# A Minibinder on the Loops and Strands of an Archaeal Peptidase A2 Domain

The target is a Peptidase A2 domain-containing protein from a Thermoprotei archaeon, a member of a family related to the retroviral aspartic proteases. The binder is a helical minibinder of 64 residues.

Target sequence: MKILYKRNMPIVRIRVKGLKGEKEYEAYLDTGASKCLVPEKDAEEIGLPYAGDMEIITGTGKDYIKLYKAIVKFLNKEYTILIFGKNLPEQAAIKAIVGRDILDNYKICFNGKAKEIEISELH

Starting binder sequence: QSPPEALVEFLKERALAKGRDPERVRELAKELLKKWKASSPEAQKEMRKFISDEDFQFLMNGGQ

Folding the sequences together gives this model.
């Protein structure tokens, strides 16, 4: 399967479902992220169950990030997983991330010259 | 308060409390169980996706 880049970035549309609603995002594919991420305010709004905090290391030291249980639809498959919830600045170019929790199920080629992703499911 | 809203509150209190307020968690479980039993099988199936087996056993036992 081939997916064109959006705004010169490897972006795929996802749906995140909670107990009170759902939201769609144009999410950046980020192999540097261990888990998917959505804004904290969105997680609360759509009723993703809070599942505790996780310690993370930032450039300024230790910090904590909230974990939420979510159902994420990516490429017509659903994943029931723990995701990060963190508010980002309003000016941020992206509001959501797909991490290795989902990406590890796929073989992915990032073709930066063609501005496209070639992706196939691993069985 | 709808059954999904009750479930969000119950799961949040279980995660936050860690035994700090077991009476509050039991009260939420009892109220949620009533709403759960009144819910359609389809609604139960959707809500079940968000509940661990441990939390589900706790809920079905009325918070015990």
């Amino acid at each position: 399967m081939k997916i064109l880049y959006k705004r010169n970035m490897p972006i795929v549309r996802i749906r995140v479902k909670g107990l009170k609603g759902e939201k769609e995002y144009e999410a950046y594919l980020d192999t540097g992220a261990s888990k998917c991420l959505v804004p904290e305010k969105d997680a609360e709004e759509i009723g993703l169950p809070y599942a505790g905090d996780m310690e993370i290391i930032t450039g300024t030291g230790k910090d904590y990030i909230k974990l939420y249980k979510a159902i994420v639809k990516f490429l017509n498959k659903e994943y029931t997983i723990l995701i990060f919830g963190k508010n980002l600045p309003e000016q941020a170019a992206i509001k959501a991330i797909v991490g290795r929790d989902i990406l590890d199920n796929y073989k992915i080629c990032f073709n930066g010259k063609a501005k496209e992703i070639e992706i196939s499911e691993l069985h | 308060q709808s059954p999904p809203e009750a479930l969000v509150e119950f799961l949040k209190e279980r995660a936050l409390a860690k035994g700090r307020d077991p009476e509050r968690v039991r009260e939420l479980a009892k109220e949620l169980l009533k709403k759960w039993k009144a819910s359609s099988p389809e609604a139960q199936k959707e809500m079940r996706k968000f509940i661990s087996d441990e939390d589900f056993q706790f809920l079905m036992n009325g918070g015990q």

The structures here are computed models, and the effects on binding are estimates drawn from them; none has been tested at the bench.

The binder met the target with two helices. Helix 1 lay along target loops: P4, L7 and V8 sat against target L19, with V8 also touching G47. E5 rested on K20, L11 on P49, K12 and L16 on Y50, and A15 on Y50 and A51. Helix 3 covered the neighboring strands and the same L19 loop. There, F50 nestled among target G18, L19, P49, A70 and I71, M47 touched L19, and E46 formed a salt bridge with K17. K49 lay against I71, but its positive charge was also close to that of K17.

The site therefore offered greasy surface (L19, P49, I71), an aromatic ring (Y50) and positive charge (K17, K20). Each mutant below was compared with the reference, meaning the best design up to that point.

## L16M/F50L

These two mutations changed nonpolar residues on different helices. In the reference, L16 on helix 1 touched target Y50, while F50 on helix 3 filled the space between G18, L19, P49, A70 and I71.

The mutant was predicted to bind more weakly, so the reference stayed as it was. Yet M16 still met Y50, and L50 kept all of the phenylalanine's partners and added K69. A list of contacts does not explain the loss. One likely factor is that leucine lacks the broad, flat ring of phenylalanine and may fill the same space less well.

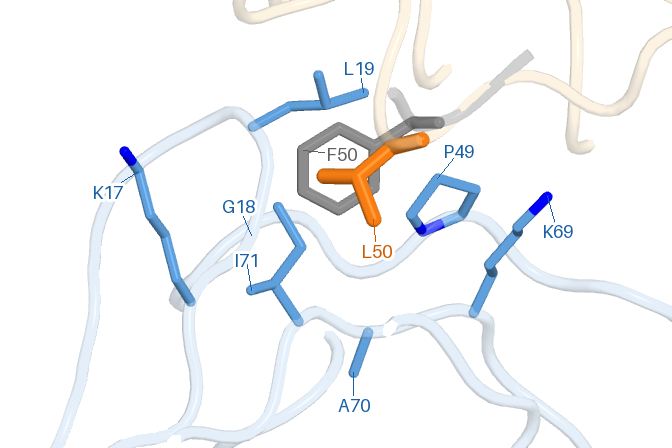
Close-up of F50L, with the old side chain in gray, the new one in orange and target residues K17, G18, L19, P49, K69, A70 and I71 in blue. The close-ups each come from a single predicted structure, whose polar contacts are dashed; the text goes by what most predictions agree on, which may be fewer bonds.

## L7G/M47L

Both positions faced target L19, L7 from helix 1 and M47 from helix 3. The first mutation removed a side chain altogether; the second exchanged one nonpolar side chain for another.

The pair was computed to be unfavorable, and neither mutation was kept. L47 still rested on L19, but G7 was left with only a trace of contact. The missing leucine side chain probably cost nonpolar contact, and glycine also tends to loosen a helix. The pairing leaves the share due to M47L unknown.

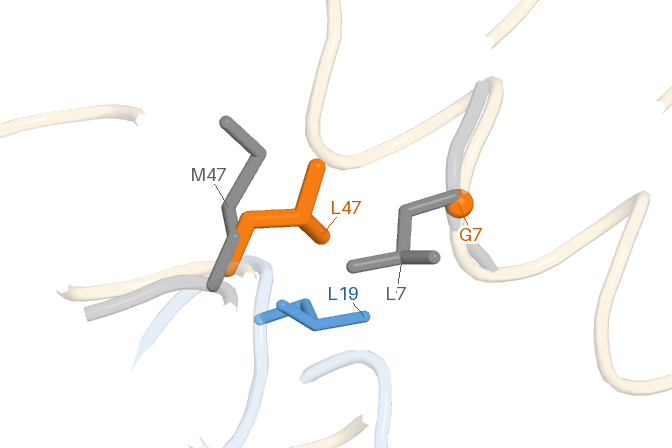
Close-up of L7G and M47L around target L19.

## L16I/F50W

L16 again started out against target Y50, and F50 in its pocket of G18, L19, P49, A70 and I71. Here the leucine became a branched isoleucine and the phenylalanine a larger aromatic, tryptophan.

This mutant was strongly disfavored by the calculation, and the reference was retained. I16 held on to Y50, and W50 actually gained contacts, reaching K17 and K69 as well as the original five residues. Elsewhere, though, M47 lost L19 and K49 lost I71. The bulk of tryptophan may have displaced its neighbors, so that more contact at one position came with less around it.

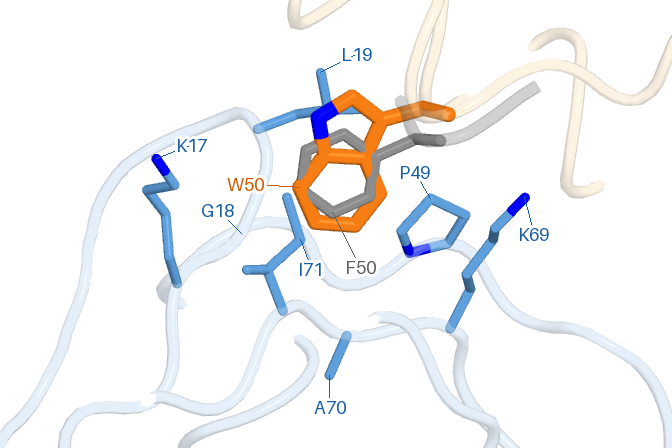
Close-up of F50W with target residues K17, G18, L19, P49, K69, A70 and I71.

## V8L/K49R/F56Y

Three mutations came together. V8 on helix 1 touched target L19 and G47. K49 on helix 3 lay on I71 with its charge near K17. F56, on helix 4, had no steady contact with the target.

The mutant was predicted to bind more tightly, and all three mutations were carried into the new reference. L8 covered L19, K20, G47 and P49, a wider patch than valine had reached. R49 stayed on I71 and near K17, but also formed a salt bridge with E78, a strand residue of the target. Y56 still touched nothing steadily, and E5 lost its contact with K20. The longer nonpolar side chain and the new charge pairing are both plausible contributors, though the calculation does not separate them.

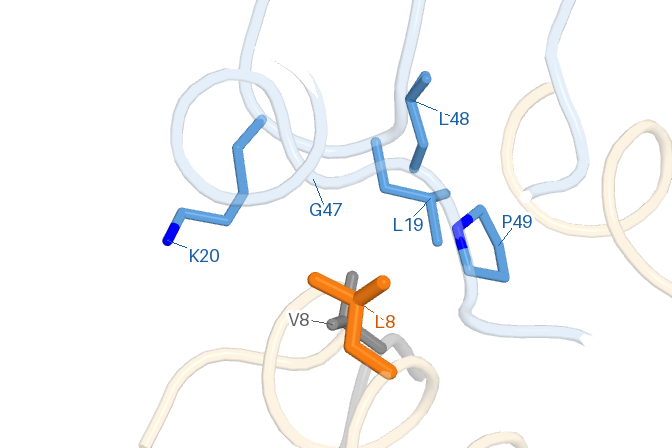
Close-up of V8L with target residues L19, K20, G47, L48 and P49.

## L7Y/E46R

L7 touched target L19, and E46 on helix 3 held a salt bridge with K17. The mutations put a larger, partly polar aromatic at the first position and reversed the charge at the second.

The calculation disfavored this mutant, and the reference did not change. Y7 moved from L19 to P49, and R46 had no steady partner. Three other helix 1 contacts also disappeared: K12 and L16 with Y50, and A15 with A51. Reversing the charge at position 46 removed an attraction to K17 and probably put repulsion in its place, while the bulkier tyrosine may have disturbed helix 1.

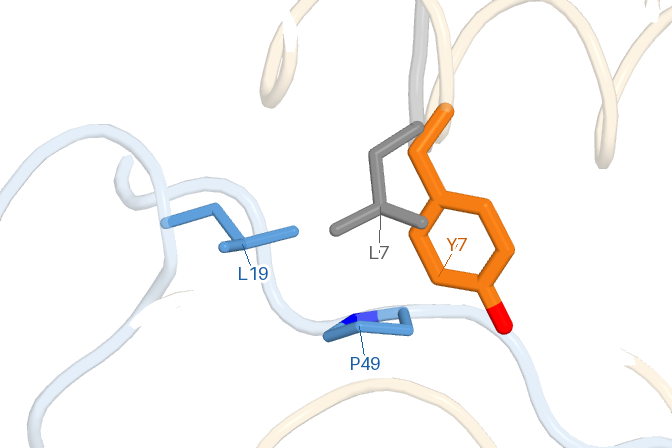
Close-up of L7Y with target residues L19 and P49.

## L7V/K12R/E46K

L7 was once more in contact with target L19, K12 with Y50, and E46 paired with K17. This time L7 was shortened to valine, K12 was exchanged for another positively charged residue, and E46 again became positive.

The result was computed to be highly unfavorable, and none of the three was kept. V7 remained on L19, but R12 only grazed Y50 and E44, and K46 found no steady partner. Placing lysine where glutamate had faced K17 sets like charges near each other, a likely part of the loss. How much the other two mutations added cannot be told.

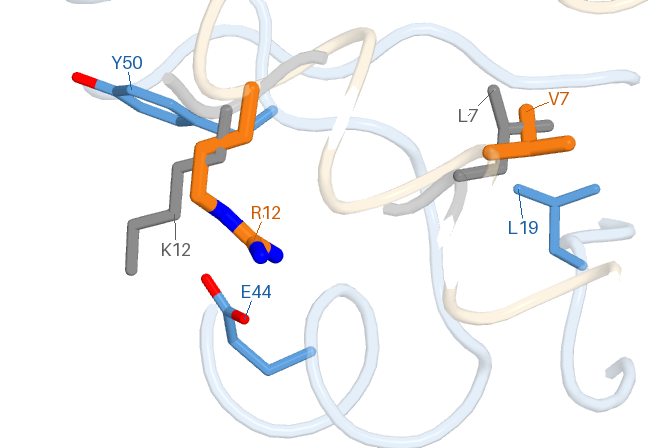
Close-up of L7V and K12R with target residues L19, E44 and Y50.

## E5P/F50Y

E5, near the start of helix 1, made only slight contact with target K20. F50 now touched K17, G18, L19, P49 and I71. The mutations introduced a proline into the helix and added a single hydroxyl group to the phenylalanine ring.

The mutant was predicted to bind far more weakly, and the reference stood. The model did not settle on a reliable placement, so no new contacts can be described. Proline can disrupt a helix, and tyrosine's hydroxyl brings polarity into a mostly nonpolar pocket; either could have contributed.

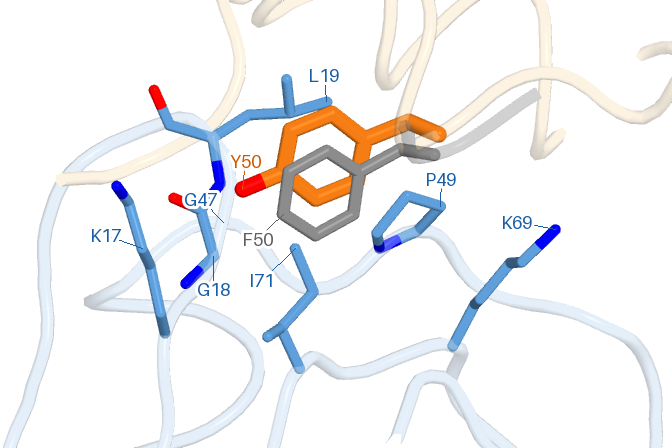
F50Y laid onto the earlier design's pose, near target residues K17, G18, L19, G47, P49, K69 and I71.

## L8M/F50H

L8 covered target L19, K20, G47 and P49, and F50 occupied its usual pocket. One mutation replaced leucine with the more flexible methionine; the other replaced phenylalanine with the smaller, more polar histidine.

This combination was heavily disfavored by the calculation and was set aside. Again the modeled arrangement was too uncertain for its contacts to be read. Histidine's polarity is a poor match for surroundings such as L19, P49 and I71, which is the simplest inference, but L8M may have mattered too.

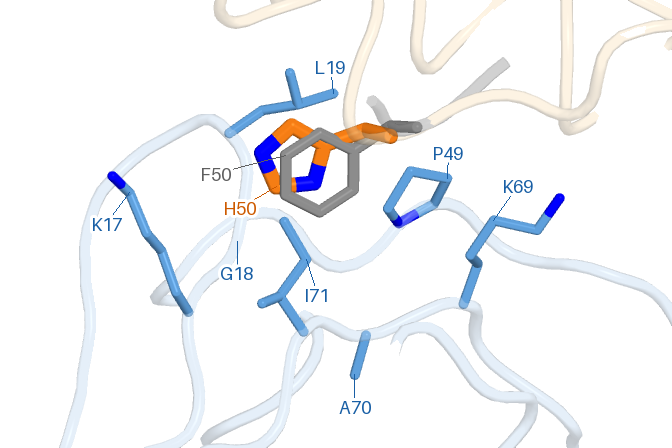
Close-up of F50H with target residues K17, G18, L19, P49, K69, A70 and I71.

## L11F/L16F

These two helix 1 leucines met neighboring parts of the target, L11 at P49 and L16 at Y50. Both became phenylalanine, which is larger and aromatic.

The mutant was predicted to bind more weakly than the reference, which was kept. F11 still touched P49, F16 still touched Y50, and K12 even gained a salt bridge with E44. The contacts therefore do not account for the result. Two added rings may simply have been too bulky for this side of the helix.

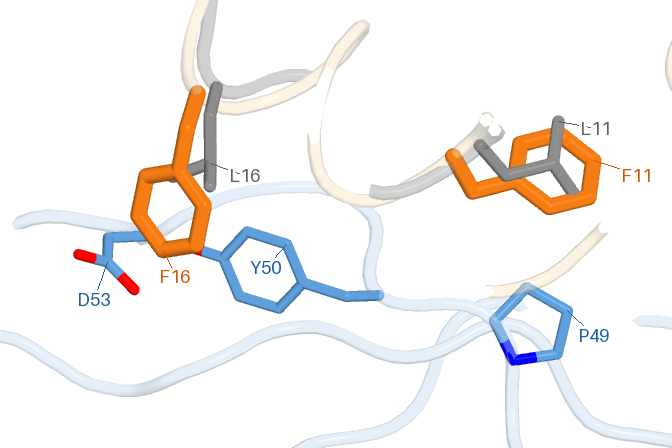
Close-up of L11F and L16F with target residues P49, Y50 and D53.

## K12T/M47D

K12 lay against target Y50 and M47 against L19. The mutations swapped a long, charged side chain for a short polar one, and a nonpolar side chain for a negatively charged one.

The pair was computed to be very unfavorable, and the reference was unchanged. The model gave no dependable placement of the mutant. A charged aspartate facing nonpolar L19 is a probable problem, and threonine is too short to replace all of lysine's reach over Y50.

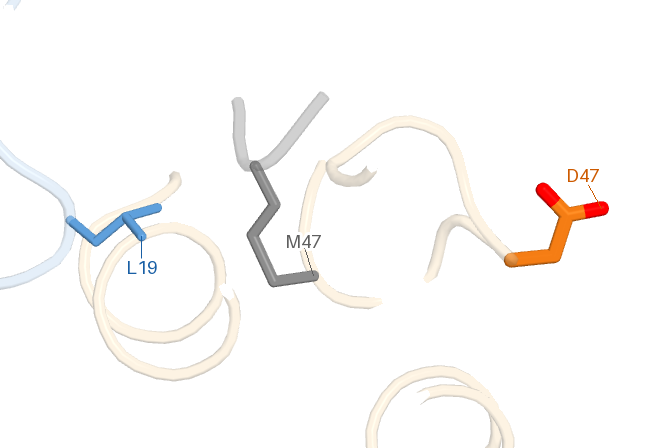
M47D laid onto the earlier design's pose, near target residue L19.

## F50D/S52Y

F50 still filled the pocket formed by target K17, G18, L19, P49 and I71. S52, in the loop after helix 3, made only a passing contact with K69. Aspartate replaced the phenylalanine, and a large tyrosine replaced the serine.

The mutant was predicted to bind much more weakly, so neither mutation was adopted. Its binding arrangement could not be modeled reliably. Although K17 is positive, aspartate is small and charged, and it would give up most of the nonpolar surface that phenylalanine offered.

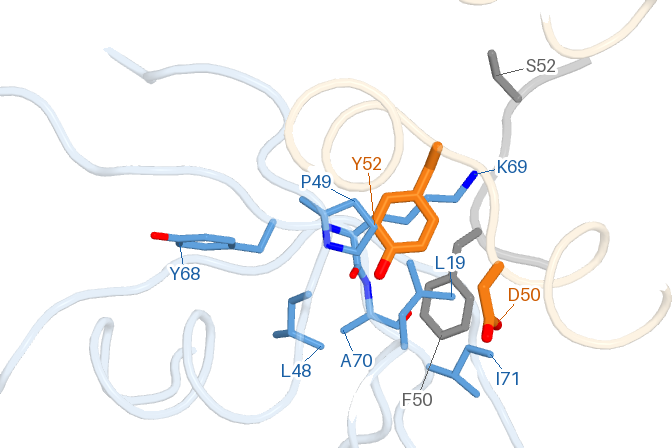
F50D and S52Y laid onto the earlier design's pose, near target residues L19, L48, P49, Y68, K69, A70 and I71.

## P4V/V25I

P4, at the beginning of helix 1, rested on target L19. V25 sat on helix 2 with no steady target contact. One mutation exchanged proline for valine, and the other lengthened a nonpolar side chain away from the interface.

The calculation favored this mutant, and both mutations joined the reference. V4 kept L19 and added K20, while I25 remained clear of the target. Valine's nonpolar side chain suits L19, and the wider contact may have helped, but an effect of V25I on the binder itself cannot be excluded.

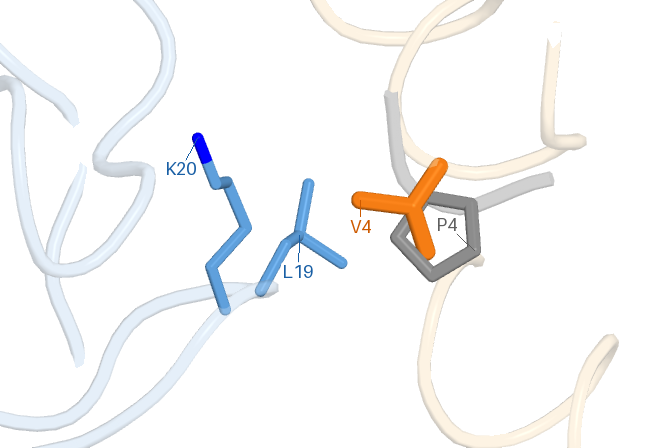
Close-up of P4V with target residues L19 and K20.

## E5D/G63A

By this point E5 had no steady contact with the target, and neither did G63 in the loop near the end of the chain. The mutations shortened the acidic side chain at position 5 and added a methyl group at position 63.

The mutant was computed to be neutral, about level with the reference, and was not carried forward. D5 did form a salt bridge with K20, while A63 touched nothing steadily. The new charge pairing brought no overall predicted gain, perhaps because a salt bridge at an exposed edge is often worth little.

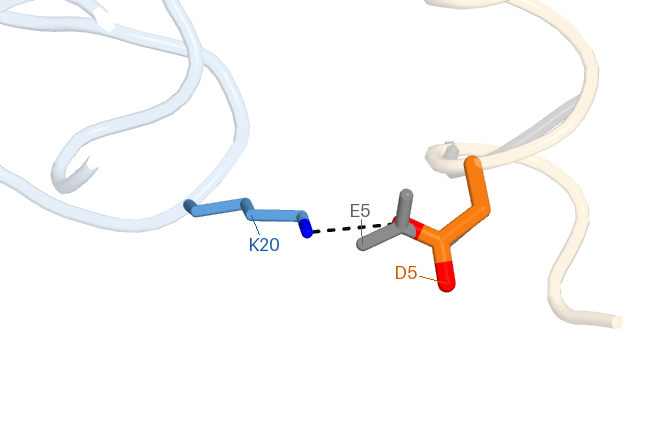
Close-up of E5D with target residue K20.

## F50T/I51Y

F50 kept its contacts with target K17, G18, L19, P49 and I71, and I51, in the adjoining loop, just reached K69. The mutations put a small polar residue in place of the phenylalanine and a large aromatic one beside it.

The pair was disfavored by a wide margin, and the reference remained. No trustworthy pose emerged. Threonine is too small to fill the phenylalanine's space, and the tyrosine next door evidently did not make up for it.

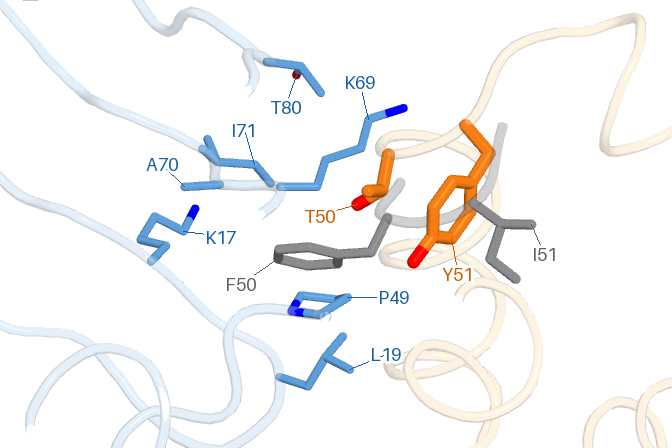
Close-up of F50T and I51Y with target residues K17, L19, P49, K69, A70, I71 and T80.

## L8P/R49K/I51V

L8 covered target L19, K20, G47 and P49. R49 lay on I71 and held its salt bridge with E78, though near K17. I51 only skimmed K69. The mutations placed proline within helix 1, returned position 49 to lysine and trimmed I51.

This mutant was predicted to bind far more weakly, and all three mutations were dropped. P8 kept only L19, K49 kept I71 but lost E78, and V51 was much like I51. A15 also lost A51. Proline's tendency to break helices is a likely cause, with the lost salt bridge a possible second one.

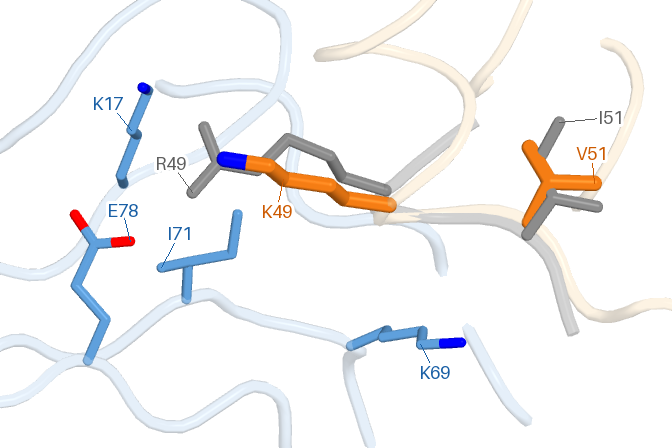
Close-up of R49K and I51V with target residues K17, K69, I71 and E78.

## P22N/Q57R

Neither position touched the target steadily: P22 lay in a loop, and Q57 on helix 4. The mutations replaced a rigid proline with polar asparagine and a neutral glutamine with positively charged arginine.

The mutant was predicted to bind more tightly, and both mutations were accepted. N22 and R57 still had no steady target contact, so the interface offers no explanation. An indirect effect, through the binder's own fold or overall charge, is possible but not shown.

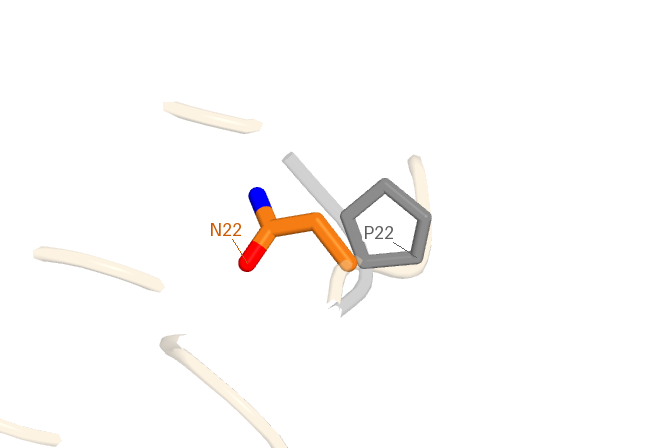
Close-up of P22N, which has no target residue close enough to be drawn.

## The final design

The last mutant was the best design overall. It combined P4V, V8L, P22N, V25I, K49R, F56Y and Q57R, and was predicted to bind far more tightly than the starting binder, through a confidently modeled interface.

Final binder sequence: QSPVEALLEFLKERALAKGRDNERIRELAKELLKKWKASSPEAQKEMRRFISDEDYRFLMNGGQ

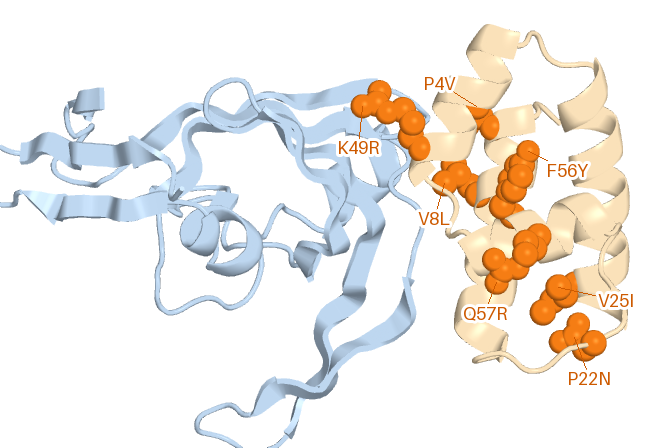
The whole final complex, with the target in pale blue, the binder in pale orange and the side chains that differ from the start as orange spheres.

## What this target wants from a binder

The predictions favor a nonpolar helix 1 against the L19, P49 and Y50 loops. Leucine is preferred at positions 7, 8, 11 and 16, and valine at 4. Glycine, tyrosine and valine at position 7 all appeared in weaker mutants, as did methionine and proline at 8. Lysine at 12 was also better kept than changed, though every mutation was tested in company, so these preferences carry some doubt.

On helix 3, phenylalanine at position 50 is the clearest requirement. Leucine, tryptophan, tyrosine, histidine, aspartate and threonine all came out worse, which suggests a need for a nonpolar aromatic of just that size. Methionine at 47 belongs against L19, where a negative charge looks risky. Glutamate at 46 suits K17, and both mutants with a positive charge there were disfavored. Arginine at 49 can reach E78, and is provisionally preferred to lysine.

What to avoid, on these predictions, is proline within helix 1, polar or oversized residues in the F50 pocket, and positive charge at 46. Extra contacts alone are a poor guide: tryptophan at 50 gained them and fared badly, while the salt bridge from aspartate at 5 changed nothing overall. Residues away from the interface also deserve attention, since P22N/Q57R was favored without touching the target.